The starting design is a 63-residue minibinder that lays three helices across the strands of its target, PhaC PHA synthase from Fusobacteriaceae.

Target sequence: MNLKLLAAGAVLASTVSFGAVKPAQFSVLPGVQFGATKYDSVANFSFNLLGAENQNVSGLDVSLVGYRQVNGNFSGFHVALFGLEAFRVNGNMNGVSLALWNDVHGNLNGGTIGVVNTTDGNSVFNLGGVNITKGEATVQLGFVNYAETTKGLQFGFVNATRDLEGVQVGLVNYAANGVLPVLPIVNFRKSF

Starting design: VKFDDDDDGDDDDRPILLLISFPLKPFFPEEVVEEFLNVVFNDRDDEDFQEFFFKFKFEFLNL

The two are predicted to dock like this:
């Protein structure tokens, strides 16, 4: 009773502000979090059993499995120790994350390592099975790579981009800006 | 400058979606691949993403 009441009741009854910054958190589930609430940011360390939800998160963020959500920005290092986790950042990310599915809705200035790496903004480094960047990608290493614009390198089995300004290396390389699919040789394009 | 670009009004993502989906089909049912691409490209809210991730994780473990 007291633990569940702490998560729901005491915060509602007494605090007038949301978005406090807490140094550390221990979380069982999103919504069952100790040290911080989903309305708080975590600055230094969070240990999550089956996930957590916070506003901004920075520092070292360690999960086992489950679902880790950051409603604002993430800075630092995230790892899912058993790898069966979705890590979702609704803002920007500066740092590194290892999870099954890394989903960044802002810009990724750093790297994600996982089976699926999706970025809605620009990305710097993805390593995984499927790497999708809706903006400008610098480096994608994977099995399937997609970017709106490829500024650096796509290395994979299938590589697709709308605007190739860098290099694709792979078995099937597609660039919408004038290149038909060709077998693997270094494909280097400037917009022209 | 870009008024009559070669965007012929049929610039949907179908060729790219087919290209991306083709290497995934040996590993996952077609329905999972199609839902995956829909989730990734169509800006699902947090609850829809979470629900799909649970299904995807279950399918991934069955590989």
């Amino acid at each position: 009773m007291n633990l569940k009441l702490l998560a729901a009741g005491a915060v509602l009854a007494s605090t007038v502000s949301f978005g406090a910054v807490k140094p550390a958190q221990f979380s069982v589930l999103p919504g069952v979090q100790f040290g911080a609430t989903k309305y708080d940011s975590v600055a230094n360390f969070s240990f999550n059993l089956l996930g957590a939800e916070n506003q901004n998160v920075s520092g070292l963020d360690v999960s086992l499995v489950g679902y880790r959500q950051v409603n604002g920005n993430f800075s630092g290092f995230h790892v899912a120790l058993f790898g069966l986790e979705a890590f979702r950042v609704n803002g920007n990310m500066n740092g590194v994350s290892l999870a099954l599915w890394n989903d960044v809705h802002g810009n990724l200035n750093g790297g994600t390592i996982g089976v699926v790496n999706t970025t809605d903004g620009n990305s710097v480094f993805n390593l995984g099975g499927v790497n999708i960047t809706k903006g400008e990608a610098t480096v994608q290493l994977g099995f399937v790579n997609y970017a709106e614009t490829t500024k650096g390198l796509q290395f994979g089995f299938v590589n697709a981009t709308r605007d190739l300004e860098g290099v694709q290396v792979g078995l099937v390389n597609y660039a919408a800006n004038g290149v038909l699919p060709v077998l693997p040789i270094v494909n280097f394009r400037k917009s022209f | 400058v870009k008024f009559d670009d070669d965007d012929d009004g049929d610039d949907d993502d179908r060729p790219i979606l087919l290209l991306i989906s083709f290497p995934l089909k040996p590993f996952f049912p077609e329905e999972v691949v199609e839902e995956f691409l829909n989730v990734v490209f169509n800006d699902r809210d947090d609850e829809d993403f979470q629900e799909f991730f649970f299904k995807f994780k279950f399918e991934f473990l069955n590989l």

Helix 1 lies along the target's Val144, Tyr146 and Tyr174, helix 2 covers its Val130 and Ile132, and helix 3 runs past its Arg88, Trp101 and Leu84. All structures and binding effects here are computed estimates, untested by experiment.

Problem. Is changing the binder's aspartate 13 to tryptophan expected to increase affinity?

Solution. Yes, an increase is expected. This helix 1 position trades a salt bridge with the target's Arg162 for contact with its Tyr146. Covering an aromatic surface may be worth more here than pairing charges. The change is kept.

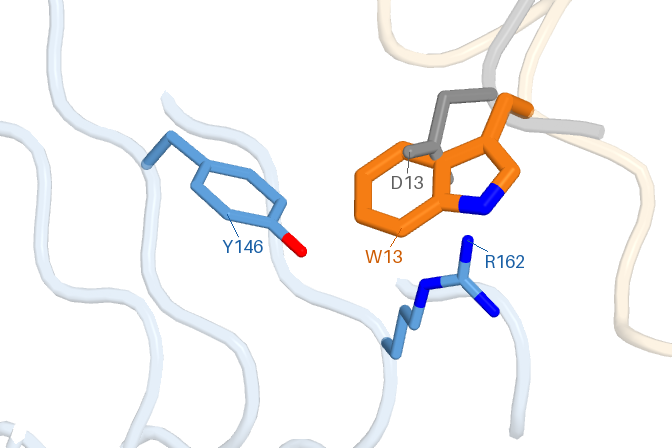
Aspartate 13 to tryptophan, with the old side chain gray, the new one orange, and target Tyr146 and Arg162 blue. In every panel, a dashed line is a polar contact in that particular model; the text follows the consensus of the predictions, so the two can differ.

Problem. Does changing the binder's phenylalanine 49 to tyrosine strengthen or weaken the complex?

Solution. It is predicted to weaken it greatly. The phenylalanine, on helix 3, nestles among the target's Tyr67, Ala86, Arg88, Trp101 and Asp103. The variant cannot be placed reliably, perhaps because this pocket has no room for a hydroxyl. Phenylalanine stays.

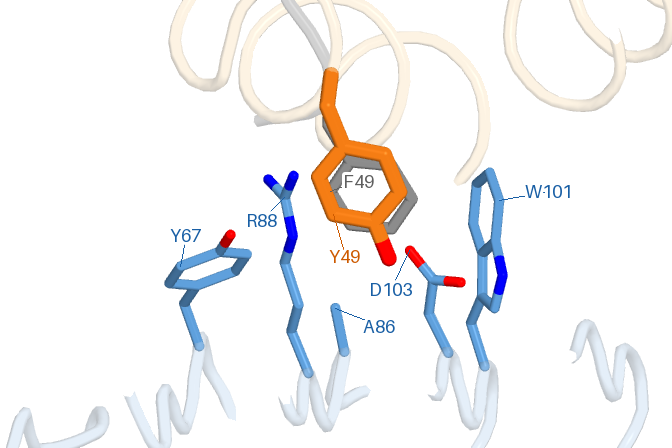
Phenylalanine 49 to tyrosine, among target Tyr67, Ala86, Arg88, Trp101 and Asp103.

Problem. Does changing the binder's phenylalanine 49 to glycine enhance binding?

Solution. No, predicted binding falls sharply, and no dependable bound structure emerges. Glycine would leave the same pocket empty and could loosen the helix. Together with tyrosine, it suggests a close fit around phenylalanine, which is retained.

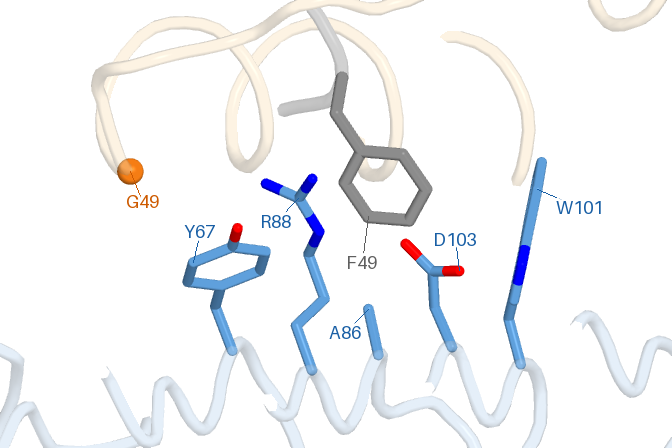
Phenylalanine 49 to glycine, overlaid on the earlier pose near target Tyr67, Arg88 and Trp101.

Problem. True or false: after changing arginine 44 to histidine, the binder no longer binds as well as the running best.

Solution. False; it is predicted to bind better, and histidine is carried forward. Either loop residue only grazes the target's Arg88, so the contacts do not explain the gain. Less positive charge near that arginine is one possibility.

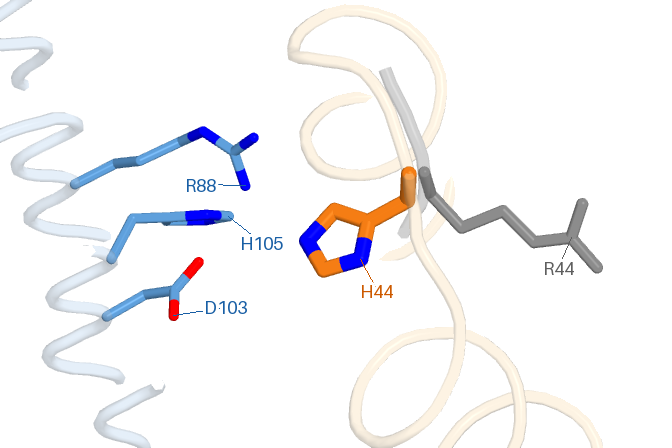
Arginine 44 to histidine, near target Arg88, Asp103 and His105.

Problem. Evaluate the effect on affinity of changing the binder's tryptophan 13 to isoleucine.

Solution. Computed affinity increases. The side chain leaves the target's Tyr146 and rests against its Arg162, whose hydrocarbon stem may suit a compact nonpolar neighbor. This variant becomes the running best.

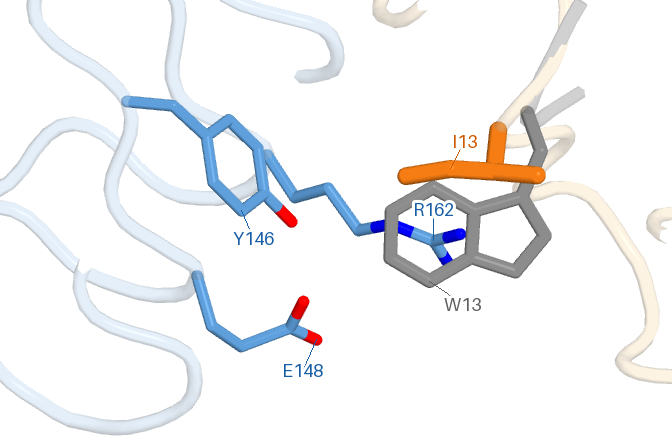
Tryptophan 13 to isoleucine, near target Tyr146, Glu148 and Arg162.

Problem. Say whether changing the binder's isoleucine 13 to aspartate hurts or helps binding.

Solution. It hurts predicted binding badly, so isoleucine stays. The salt bridge to the target's Arg162 returns, but binder Phe56 loses target Trp101 and Val116, and binder Lys57 loses target Leu84. In this setting, the charge pair apparently cannot offset looser packing along helix 3.

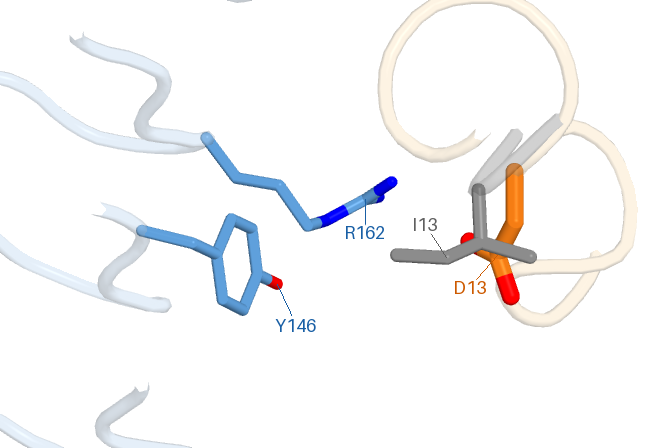
Isoleucine 13 to aspartate, near target Tyr146 and Arg162.

Problem. Is changing the binder's glycine 9 to glutamate, aspartate 12 to glutamate and glutamine 50 to proline expected to increase affinity?

Solution. No; a large decrease is expected, and the variant is dropped. Beforehand, binder Gly9 has no stable partner, Asp12 brushes target Arg162, and Gln50 leans on target Tyr67. Afterward, the binder's placement is uncertain. Proline may disturb helix 3, but this variant cannot separate the changes.

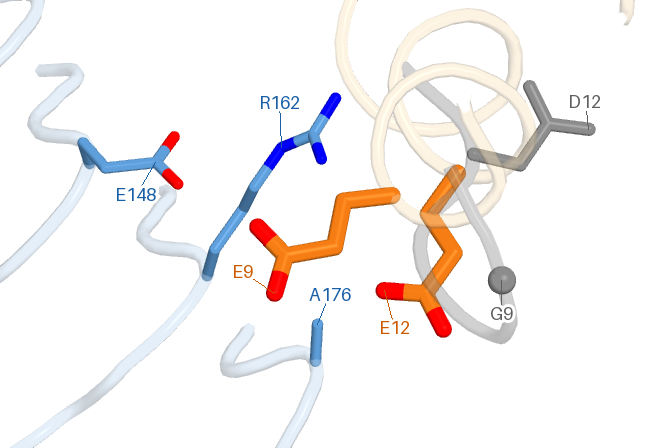
Glycine 9 and aspartate 12 each to glutamate, overlaid on the earlier pose near target Glu148, Arg162 and Ala176.

Problem. Does changing the binder's proline 26 to leucine strengthen or weaken the complex?

Solution. It is predicted to do neither, and proline remains. Neither residue at this helix 1 position steadily engages the target. Elsewhere, binder Leu24 slips off target Val130, and hydrogen bonds to target Arg88 and Gln69 disappear, without evident cost.

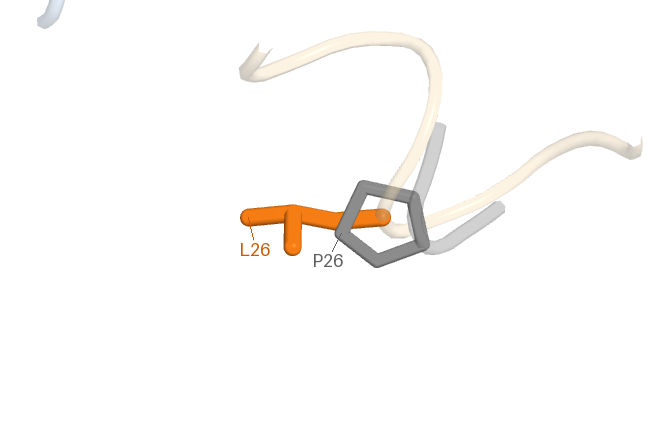
Proline 26 to leucine, with no target residue near enough to draw.

Problem. Does changing the binder's isoleucine 13 to aspartate, proline 15 to lysine and glutamate 30 to aspartate enhance binding?

Solution. Yes, predicted binding improves, and all three changes are kept. Binder Asp13 regains the salt bridge with target Arg162, Lys15 reaches target Tyr174 where proline had no lasting contact, and position 30 on helix 2 remains unengaged. Binder Asp12 gains a hydrogen bond to target Tyr174, and binder Val1 and Ile20 settle against target Tyr146, although binder Leu19 leaves target Val158.

Aspartate 13 alone is unfavorable, so context matters. Removing proline may let helix 1 seat better, but no single change can be credited.

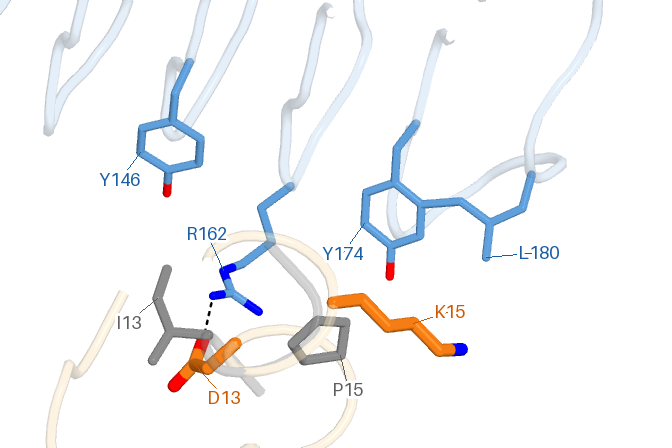
Isoleucine 13 to aspartate and proline 15 to lysine, near target Tyr146, Arg162 and Tyr174.

Problem. True or false: after changing glutamine 50 to proline, the binder no longer binds as well as the running best.

Solution. True, it is predicted to bind less well, and glutamine stays. Proline still touches target Tyr67, but binder Phe49 loses target Asp103 and binder Val1 loses target Tyr146, while binder Ile16 gains target Arg162. Lacking a backbone amide hydrogen, proline may distort helix 3 beside the phenylalanine pocket.

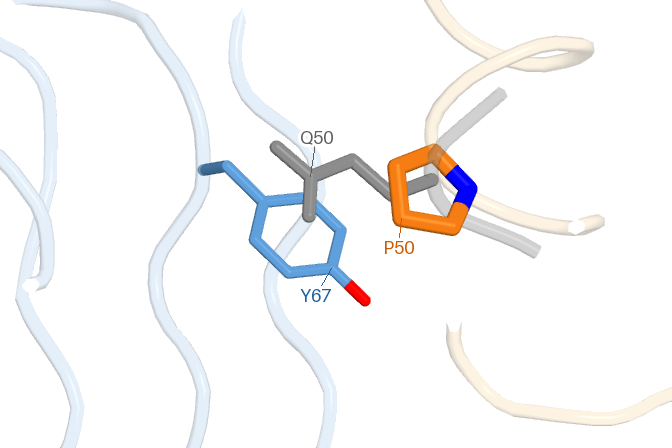
Glutamine 50 to proline, beside target Tyr67.

Problem. Evaluate the effect on affinity of changing the binder's leucine 24 to alanine.

Solution. Modeled affinity decreases steeply, so leucine is retained. It reaches from helix 1 to target Val130, which alanine fails to do. Binder Phe36 also loses that valine, and binder Pro23 loses target Val158. Leucine seems to support a hydrophobic cluster that new contacts along helix 3 cannot replace.

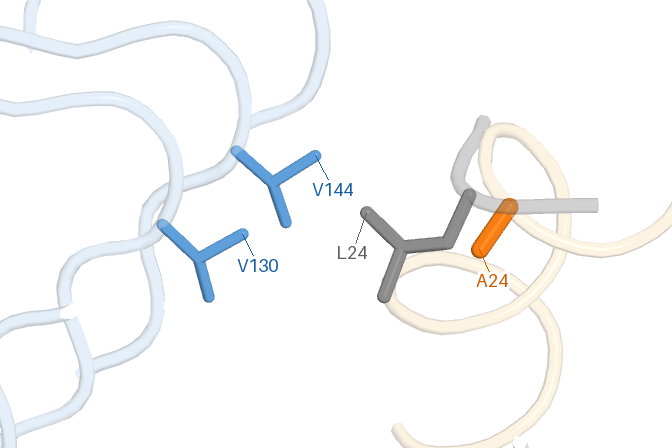
Leucine 24 to alanine, near target Val130 and Val144.

Problem. Say whether changing the binder's phenylalanine 52 to tyrosine hurts or helps binding.

Solution. It is predicted to hurt, and is not kept. Either ring meets target Trp101 from helix 3, and binder Val39 now joins it. However, binder Leu24, Phe36 and Lys57 lose interactions with target Val130, Ile132 and Leu84, respectively. Accommodating the hydroxyl may shift the helices.

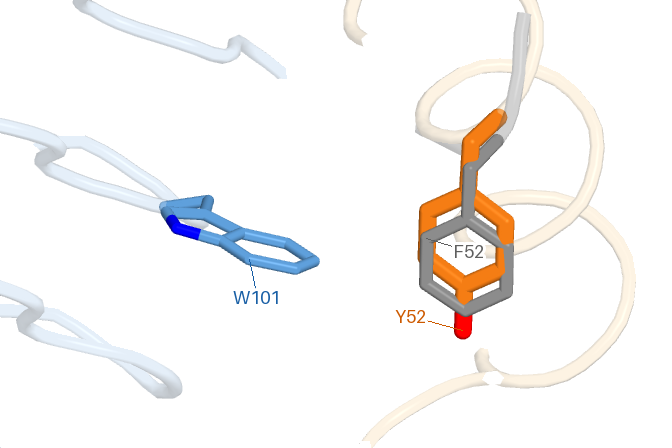
Phenylalanine 52 to tyrosine, beside target Trp101.

Problem. Is changing the binder's aspartate 12 to glutamate, phenylalanine 22 to serine and glutamine 50 to proline expected to increase affinity?

Solution. No; a large decrease is expected, and the running best stands. Position 12 exchanges its hydrogen bond to target Tyr174 for contact with target Ala176. Position 22 has no regular target partner either way. Proline still meets target Tyr67, while binder Phe49 again loses target Asp103. Proline is unfavorable alone, and its companions may add to the damage.

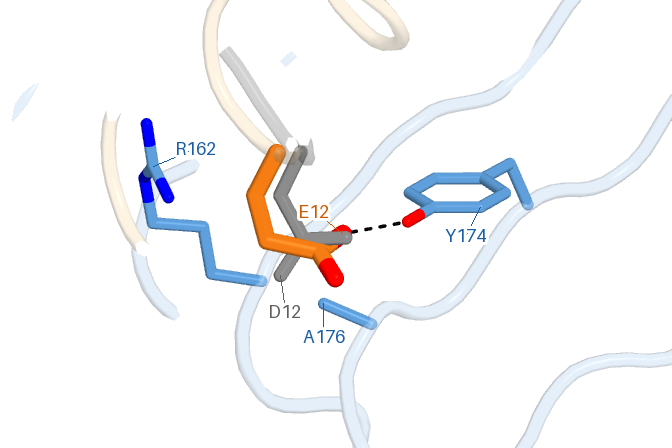
Aspartate 12 to glutamate, near target Arg162, Tyr174 and Ala176.

Problem. Does changing the binder's lysine 15 to methionine strengthen or weaken the complex?

Solution. It does neither appreciably in the prediction, so lysine stays. Both side chains lie against target Tyr174, and binder Leu19 recovers target Val158. A long, flexible chain seems sufficient here, with or without a charge.

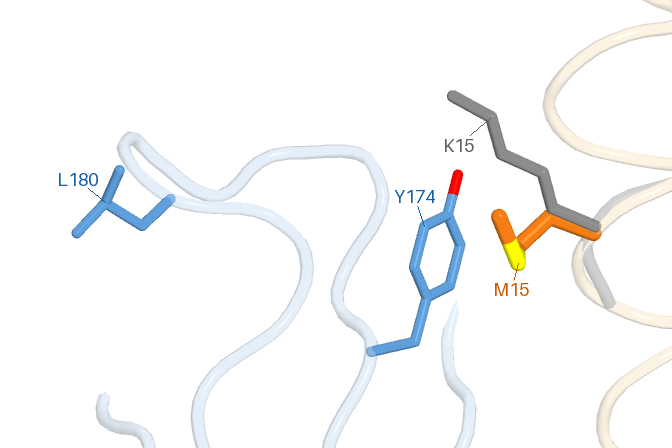
Lysine 15 to methionine, near target Tyr174 and Leu180.

Problem. Does changing the binder's isoleucine 16 to valine, aspartate 46 to glutamate and phenylalanine 49 to isoleucine enhance binding?

Solution. No, predicted binding drops severely, and the variant, lacking a trustworthy placement, is discarded. Binder Ile16 had touched target Tyr146 and Tyr174, while binder Asp46 had paired with target Arg88 and hydrogen-bonded to target Gln69 and Asn90. Shortening the first, lengthening the second or removing the ring from the pocket at position 49 could each contribute.

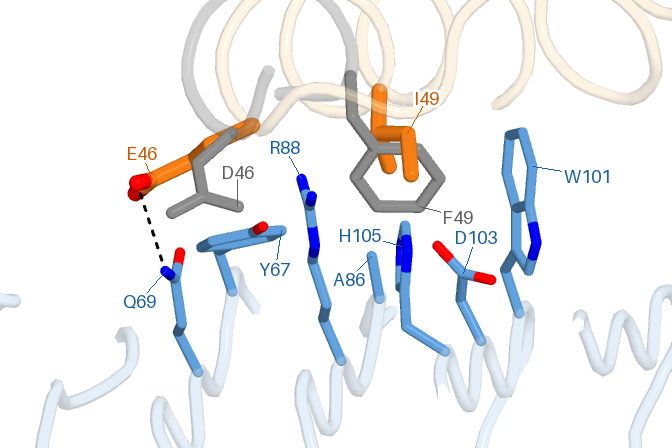
Aspartate 46 to glutamate and phenylalanine 49 to isoleucine, overlaid on the earlier pose near target Gln69, Arg88 and Trp101.

Problem. True or false: after changing leucine 19 to arginine, the binder no longer binds as well as the running best.

Solution. True, it is predicted to bind far less well, and leucine remains. Leucine sits against target Tyr174, whereas the variant finds no convincing bound arrangement. Arginine would probably push a charge into the nonpolar patch around target Val158 and Val172.

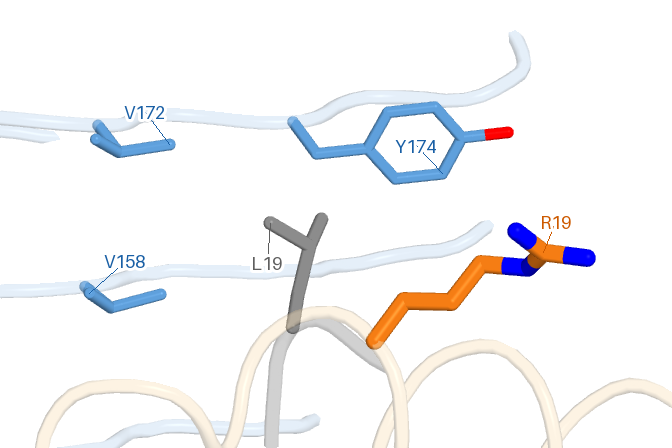
Leucine 19 to arginine, near target Val158, Val172 and Tyr174.

Problem. Evaluate the effect on affinity of changing the binder's aspartate 12 to arginine, leucine 19 to alanine and leucine 61 to tyrosine.

Solution. Computed affinity decreases greatly, and none is adopted. Binder Arg12 gives up the hydrogen bond to target Tyr174, touches target Ala176 and brings a like charge near target Arg162. Binder Ala19 also leaves that tyrosine and merely skims target Val158 and Ala160, while binder Tyr61 loses target Leu84. Repulsion and lost packing may share the blame.

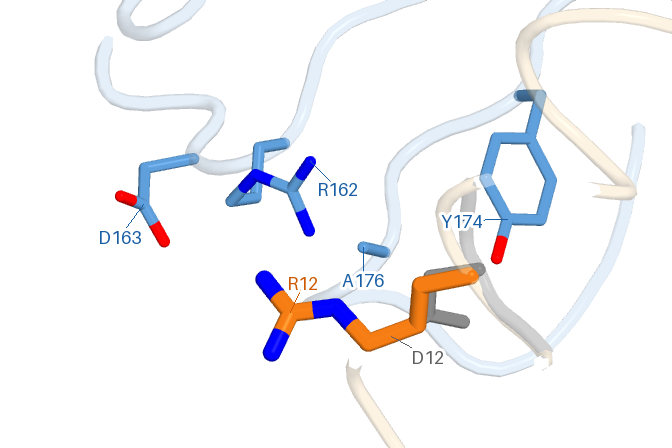
Aspartate 12 to arginine, near target Arg162, Tyr174 and Ala176.

Problem. Say whether changing the binder's aspartate 12, phenylalanine 36 and phenylalanine 41 each to histidine hurts or helps binding.

Solution. It hurts predicted binding severely, leaving the docking uncertain and the running best unchanged. On helix 2, Phe36 had covered target Trp101, Val116, Val130 and Ile132, and Phe41 target Ile132 and Tyr146. Smaller, polar histidines probably suit that greasy surface poorly, though replacing binder Asp12, which bonds to target Tyr174, may also matter.

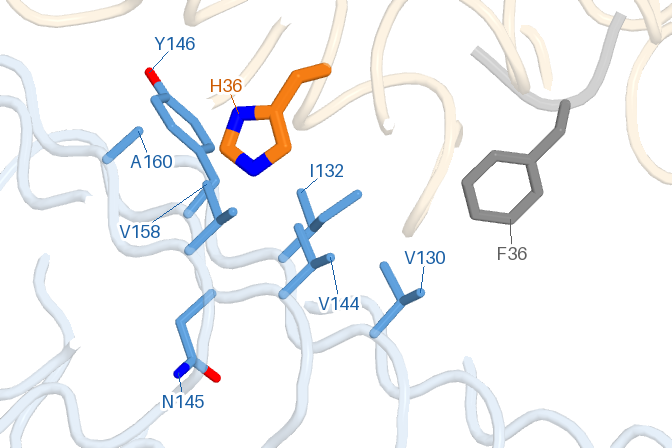
Phenylalanine 36 to histidine, overlaid on the earlier pose near target Val130, Ile132 and Val144.

The best design overall differs from the start by proline 15 to lysine, glutamate 30 to aspartate and arginine 44 to histidine. It is predicted to bind far better than the start, with a confidently modeled interface.

Final design: VKFDDDDDGDDDDRKILLLISFPLKPFFPDEVVEEFLNVVFNDHDDEDFQEFFFKFKFEFLNL

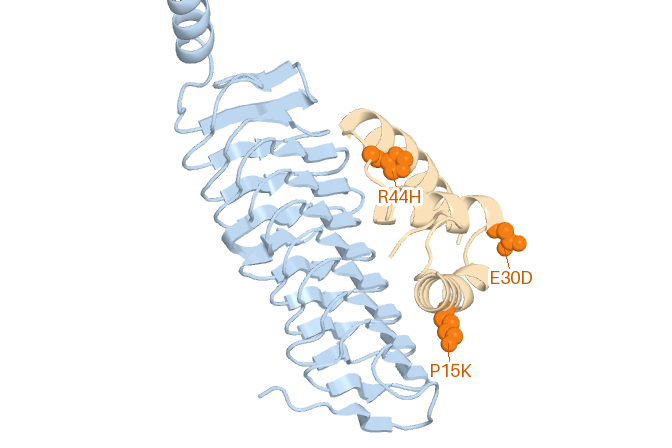
The final complex, with the target pale blue, the binder pale orange, and side chains that differ from the start as orange spheres.

What does this target want from a binder? The predictions favor broad nonpolar coverage of its strands. That means phenylalanine at binder positions 49 and 52 beside target Trp101, leucine at 19 and 24 against target Tyr174 and Val130, and probably phenylalanine at 36 and 41, which are varied only in combination.

Around that core, the favored design has Asp46 facing target Arg88, histidine at 44, and Asp12 plus a long side chain at 15 meeting target Tyr174. Binder position 13 depends on context: isoleucine leads among single changes, yet aspartate serves alongside Lys15 and Asp30. The predictions argue against adding hydroxyls at 49 or 52, shrinking the nonpolar anchors, putting arginine at 19, and interrupting helix 3 with proline at 50.